# Reading the interface between a minibinder and a CD2-like antigen

The target is the T-cell surface antigen CD2-like protein from Ovalentaria, possibly just one domain of it.

Target sequence: MEAVLGLMIVLLGVAQGVETYCDGRQDGAQCYGALGGTVDIQLMDSTSEISRYHLLKDSLKILDVKHNKSFHDTTENKFLFFPSNGTFRISSLNRNEHGNYTLQTFDSDGRKSDEWTFKLIFQAPVSSVLLVSECLSQGEMRVSCSSQGGDSPQYSWSLDGRTLTDAELLSGNNKSNNIILKQHVSGHLVCSVRNHVNSVSKEQRICTCVSDTPLGKESIL

Its site combines strands carrying Arg52, Lys61, Asp64, Lys66, Phe71 and Phe106 with loops that include Asp73 to Thr75 and Ser108 to Arg111. The binder has 85 residues and meets this surface with two helices.

Starting binder: SEDEELLRRLSAIQEELHRRYRAVDRVEQAAEEYFERKEAEEGITPELRAERRYVNEQLIAIIDVLQEKVEIVRAMKEEVRRRLQ

Modelled complex:
Amino acid sequence: MEAVLGLMIVLLGVAQGVETYCDGRQDGAQCYGALGGTVDIQLMDSTSEISRYHLLKDSLKILDVKHNKSFHDTTENKFLFFPSNGTFRISSLNRNEHGNYTLQTFDSDGRKSDEWTFKLIFQAPVSSVLLVSECLSQGEMRVSCSSQGGDSPQYSWSLDGRTLTDAELLSGNNKSNNIILKQHVSGHLVCSVRNHVNSVSKEQRICTCVSDTPLGKESIL
Amino acid sequence: SEDEELLRRLSAIQEELHRRYRAVDRVEQAAEEYFERKEAEEGITPELRAERRYVNEQLIAIIDVLQEKVEIVRAMKEEVRRRLQ
């Protein structure tokens, strides 16, 4: 009973964990979010003297702000506005929220003074990482890092808490998903995979491989 | 429960405040169309600027009241939700 309940809580937490931030104050900004996740979009500086602004999605006004007070749909806490830092939060992101948003500002006469657009783009989060190693005949080690799920994954490597350098590699670089480590490289190897919405890592203790070629002698492989 | 009924009543008040805001929003849109037309016909004159400012101030005063009431209702709903957890 308790173990089953604990597993269900963990599974629900994994589905809700992805949070992203976007600076929406610049025209053409690209904001990224994960389906089911949360995005915080900064619309205005906390020190701004702009008295009123609107946020539109598909020509529909979804937020109306005046003097740090706001009017927006508060149903189910889907949308929240934080007046102290001019930030709009969208939770439980779904596909209807993808696309272009327009911010409009107004002067003290009620005349539109400025307008710009940003875009909300979804990426599937990286769900897991598979790290596989194999000793080669000359004592080198091939290490393969692959992601399960996730749009546009980018790879990075560390060894004993330090960025892996080309000095430790026969093949690949610190951004390759497949690398070959030189002989005698050992330690706590970590592959990190990331995109705009999250990052996942996998680690493996790497030990020295044994060469099948006697020292000082060539062999036929 | 009494708290579940309170949430239902608070939600109904919130819906009414949203309806009132949409009505004010429609008036605001109509006023903008009027001033855009007048300014295109006559130019931006001191008299039109003063009239636009006056109308804008009246509509904003109504919106300020609605925004304050919506925030009060939101805070009350959050308190009731916390009690129900």

All structures and outcomes here are computed rather than measured, so read every effect on binding as a prediction. Each mutant is compared with the parent sequence, meaning the best design so far. Mutations always refer to the binder.

## The strand face and its charged edges

Q: Do Y21D and E28W weaken the interaction with the target?

A: Yes, they are predicted to weaken it. In the parent's helix 1, Tyr21 hydrogen-bonds to target Lys61 and Asp64 and rests against Phe71, while binder Glu28 forms a salt bridge with target Arg52. The mutant cannot be placed reliably, and losing either the ring or the bridge could be responsible.

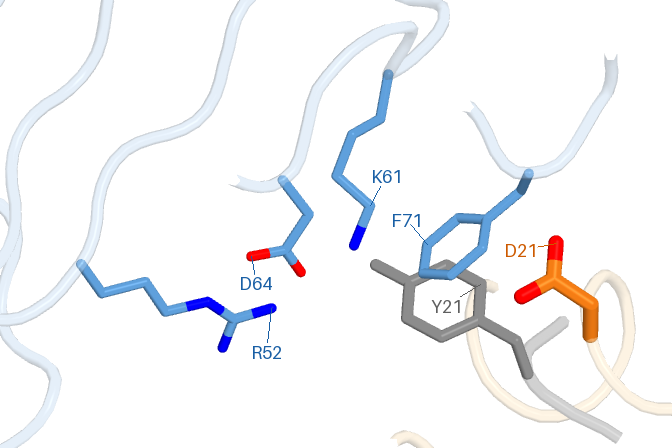
Y21D is shown with the old side chain in gray, the new in orange, and target Arg52, Lys61, Asp64 and Phe71 in blue. Only one of the repeated predictions is pictured each time, with dashes for its possible hydrogen bonds; the discussion ignores those that don't recur across predictions.

Q: Is the Y21L, R81Y mutant worth synthesizing for tighter binding?

A: No, it is predicted to bind worse, and its position is uncertain. Binder Arg81, in helix 2, only grazes target Glu76, so suspicion falls on position 21. Leucine is hydrophobic but lacks tyrosine's flat ring and hydroxyl.

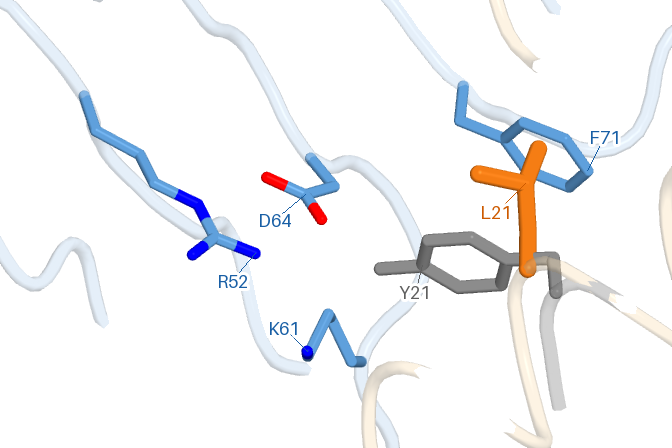
Y21L is laid onto the parent's pose beside target Lys61, Asp64 and Phe71.

Q: Should I expect E28S and E39K to leave binding intact, or change it?

A: Expect a change for the worse. Binder Glu28 and Glu39, both in helix 1, pair with target Arg52 and Arg111, respectively. No dependable complex emerges, but serine removes one charge and lysine reverses the other, plausibly costing both bridges.

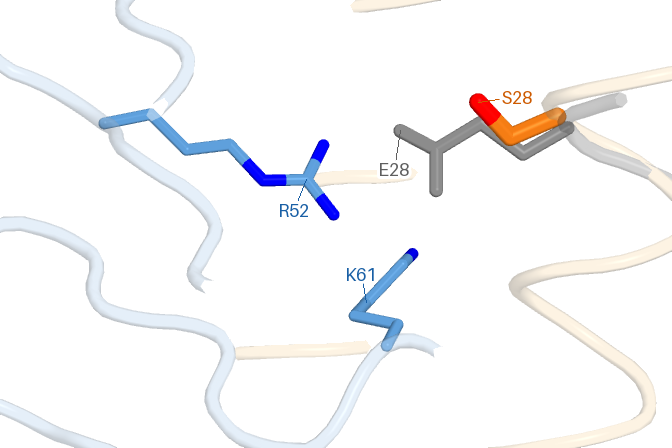
E28S is overlaid on the parent's pose near target Arg52 and Lys61.

Q: I'm curious: do E28D and N56Y leave the target bound more firmly?

A: No, about as firmly in the prediction, so the parent stays. Binder Asp28 keeps the bridge to target Arg52 and adds one to Lys61. In helix 2, Tyr56 lies against target Arg52, Asp109 and Gly110, which asparagine only brushed. More contact brings no evident net benefit.

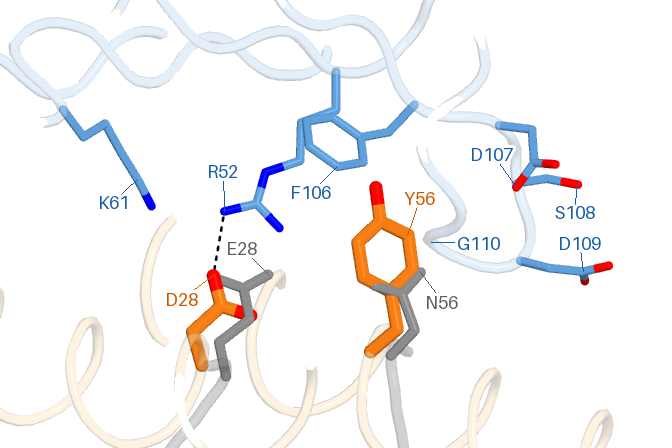
N56Y and E28D appear with target Arg52, Lys61, Asp109 and Gly110.

Q: Do Q14R and E39K render the binder less effective?

A: Yes, it is predicted to be less effective, with no clear binding geometry. Gln14 in the parent's helix 1 hydrogen-bonds to target Thr74, a fit the longer arginine may spoil. Binder Lys39 may also repel target Arg111, though neither mutation is tested alone.

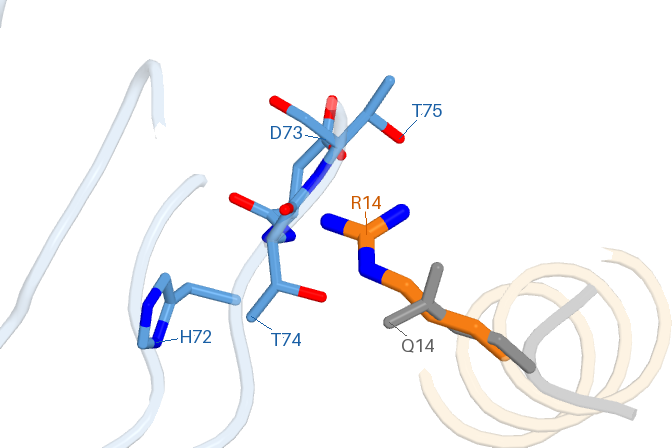
Q14R is superimposed on the parent's pose beside target His72 through Thr75.

Q: Do E28W and V70A weaken the interaction?

A: Yes, the computed interaction weakens, and the new contacts are uncertain. Tryptophan cannot reproduce the salt bridge from binder Glu28 to target Arg52. Val70 in helix 2 leans on target Phe71, which the smaller alanine would probably cover less well.

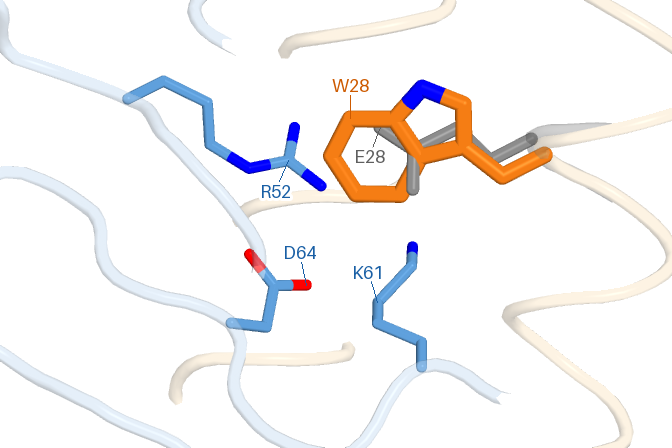
E28W is shown among target Arg52, Lys61 and Asp64.

Q: If I want tighter binding, is Y21D with D25E worth making?

A: No, the prediction is poorer binding, without a trustworthy pose. Asp25 in helix 1 pairs with target Lys61, and glutamate preserves that charge. The likelier problem is trading binder Tyr21 for an acid near target Asp64 and Phe71.

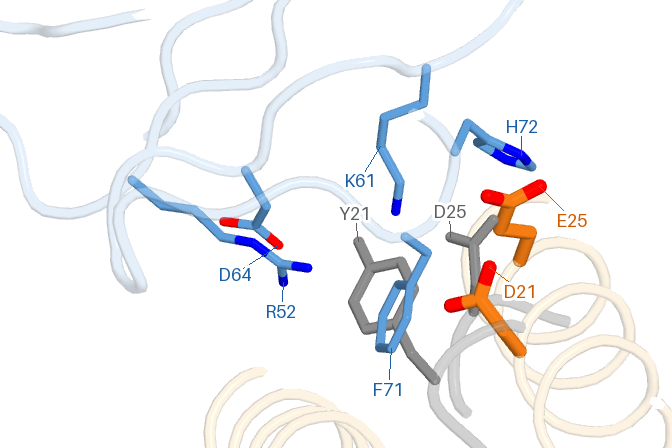
Y21D and D25E appear beside target Lys61, Asp64 and Phe71.

## The loops beside target Phe71 and Phe106

Q: Should I expect E32R and R74L to preserve binding, or change it?

A: Expect a change for the better, making this the parent sequence. In helix 1, Glu32 hardly reached target Gly110, whereas Arg32 lies against target Phe106, as arginine often does with aromatic rings. In helix 2, Leu74 gives up arginine's contact with target Thr74. Binder Asn56 also gains a hydrogen bond to the backbone of target Ser108. The contacts point to Arg32, without isolating it.

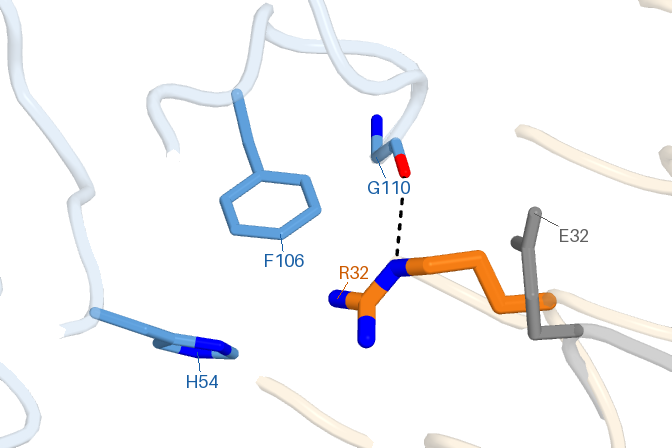
E32R is shown with target His54, Phe106 and Gly110.

Q: I wonder whether E15T and H18T hold the target more firmly than the parent does?

A: No, the modelled hold is about the same, and neither is kept. In helix 1, position 15 has no lasting contact either way, while Thr18 loses histidine's packing against target Phe71. That histidine contact appears dispensable.

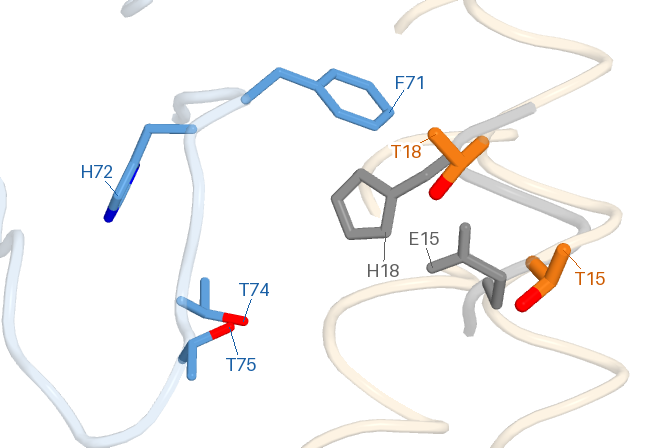
H18T and E15T appear with target Phe71, His72, Thr74 and Thr75.

Q: Do H18L and E36D make the binder less effective?

A: No, it is predicted to be more effective, and both carry forward. Binder Leu18 touches target Phe71, as histidine did, and also Asp73; a nonpolar side chain may suit the ring better. Asp36 in helix 1 just reaches target Arg111, where glutamate had no steady contact. Binder Arg52 also gains a hydrogen bond to the backbone of target Asp109, so either region could contribute.

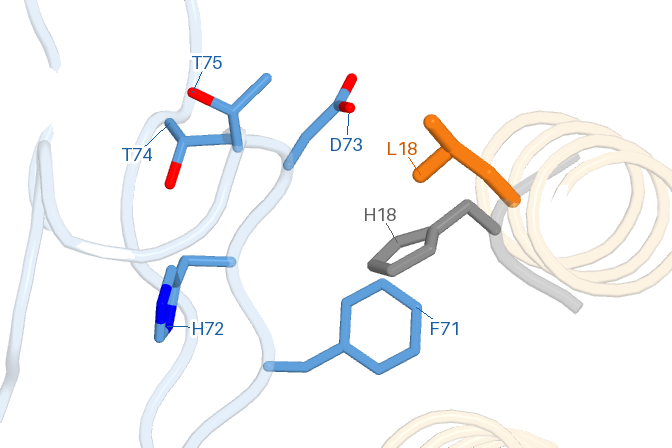
H18L is shown beside target Phe71 through Thr75.

Q: Do D36P and R52L weaken the interaction?

A: Yes, the predicted weakening is large, and no reliable pose is found. Binder Asp36 makes little contact, but proline could distort its helix. In helix 2, leucine cannot make the hydrogen bond from binder Arg52 to target Asp109. Removing a positive charge near target Arg111 apparently does not compensate.

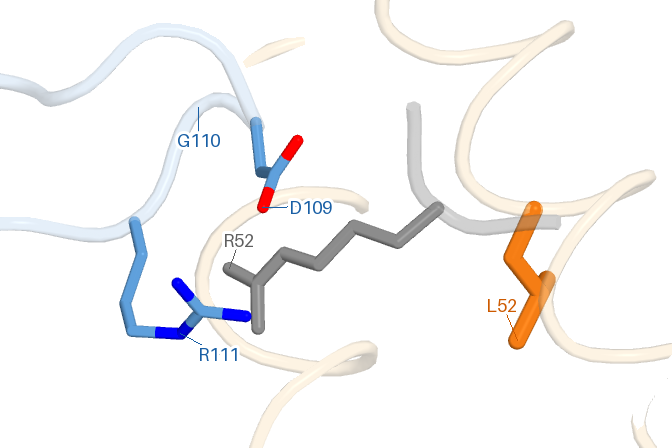
R52L is laid onto the parent's pose near target Asp109, Gly110 and Arg111.

## Target Lys61 and the flanking loops

Q: Is the D25S, L74R mutant worth synthesizing for tighter binding?

A: Yes, likely so: predicted binding improves, and it becomes the parent sequence. Binder Ser25 replaces the salt bridge to target Lys61 with a hydrogen bond. The binder's restored Arg74 hydrogen-bonds to the backbone of target His72 and Thr74, where leucine had no stable contact. This suggests that the earlier R74L mutant improved despite losing arginine, although Ser25 may contribute here.

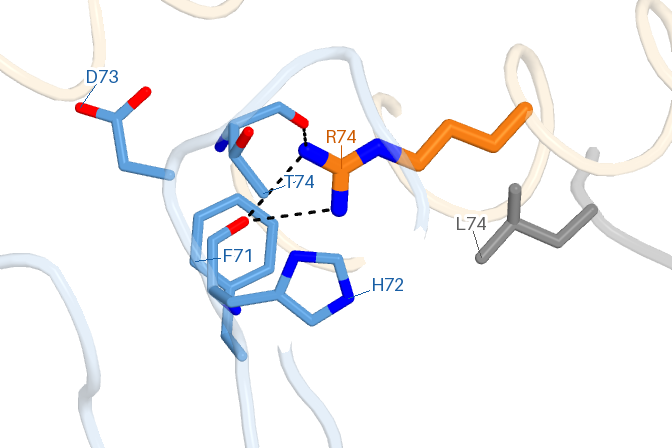
L74R appears with target Phe71, His72, Asp73 and Thr74.

Q: Should I expect Y21H and S25W to leave binding intact, or change it?

A: Expect it to stay roughly intact; the parent is retained. Binder His21 keeps tyrosine's packing against target Phe71 and Asp73, and hydrogen-bonds to Asp73 instead of Lys61. Binder Trp25 exchanges serine's hydrogen bond for packing against target Leu56 and Lys61. A polar ring at position 21 may preserve what aspartate and leucine could not.

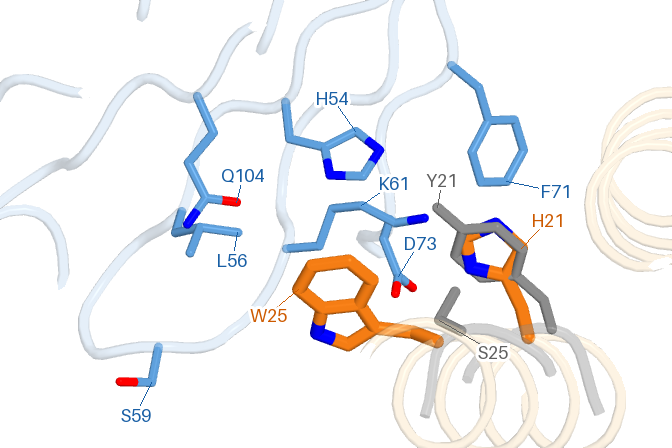
Y21H and S25W are shown with target Leu56, Lys61, Phe71 and Asp73.

Q: I'd appreciate your insight: do R32T and R74E leave the target more firmly bound?

A: No, less firmly in the prediction. Binder Thr32 only skims target Phe106 and Gly110, where arginine covered the ring and hydrogen-bonded to the backbone. Binder Glu74 loses the bonds to target His72 and Thr74, probably because a carboxylate cannot donate to backbone carbonyls. Either loss could matter.

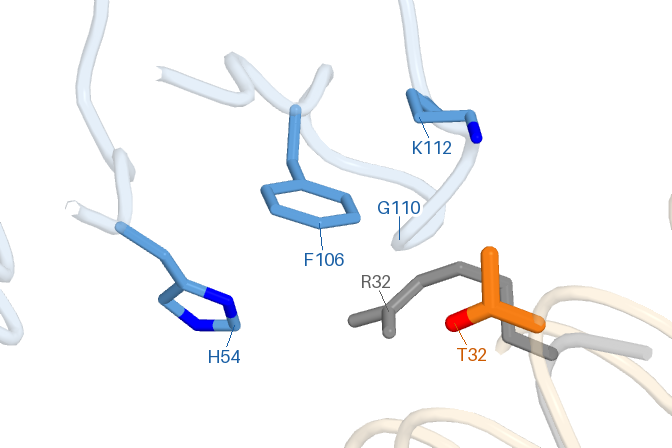
R32T appears beside target Phe106, Gly110 and Lys112.

Q: Do D36E and Y54F render the binder less effective?

A: Yes, it is predicted to be far less effective. Binder Glu36 loses a faint contact with target Arg111, and position 54 in helix 2 has no steady target contact before or after. Elsewhere, binder Gln67 loses hydrogen bonds to target Asp64 and Lys66, as does binder Arg74 to target His72. Contacts at the mutated positions do not explain so large a drop.

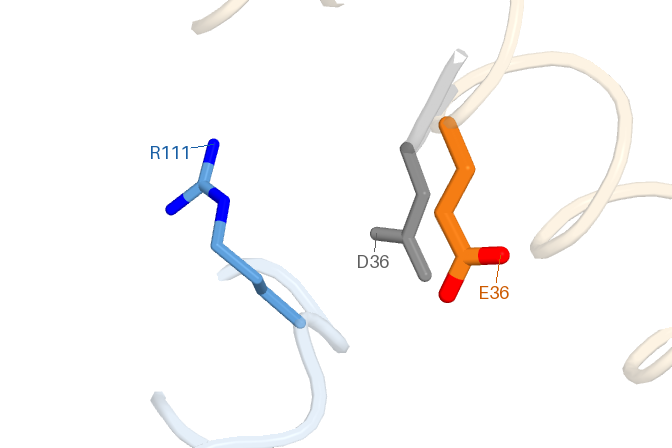
D36E is shown with target Arg111.

## The whole interface

The best design is the D25S, L74R mutant, predicted to bind far better than the start. Its net changes are H18L, D25S, E32R and E36D.

Final binder: SEDEELLRRLSAIQEELLRRYRAVSRVEQAAREYFDRKEAEEGITPELRAERRYVNEQLIAIIDVLQEKVEIVRAMKEEVRRRLQ

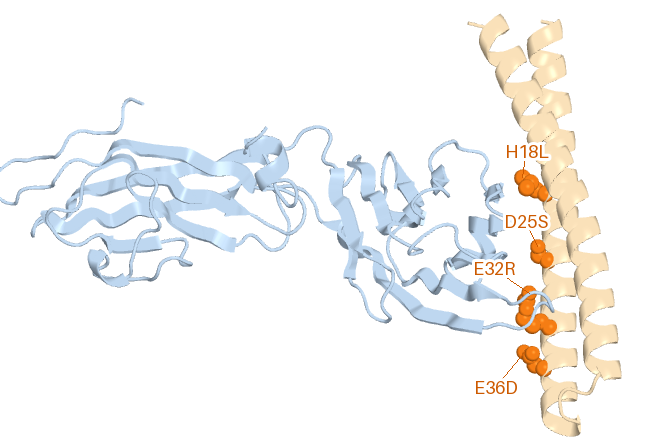
The final complex has the target in pale blue, the binder in pale orange, and side chains that differ from the start as orange spheres.

What does this target want? Paired mutations leave individual credit uncertain, but the predictions favor surrounding target Phe71 with a hydrogen-bonding ring at binder position 21 and nonpolar residues at 18 and 70. They favor matching charges: acids at binder 28, 39 and 64 for target Arg52, Arg111 and Lys66, respectively, and binder arginines at 49 and 53 for target Asp109. They also favor donors to the target's backbone, supplied by binder Arg32, Arg52, Asn56 and Arg74. Binder position 25 accepts varied side chains beside target Lys61.

In the binder, the predictions argue against aspartate or leucine at 21, losing the acid at 28, lysine at 39 and proline within helix 1. They also suggest keeping Asp36 and Tyr54, even though neither makes much direct contact with the target.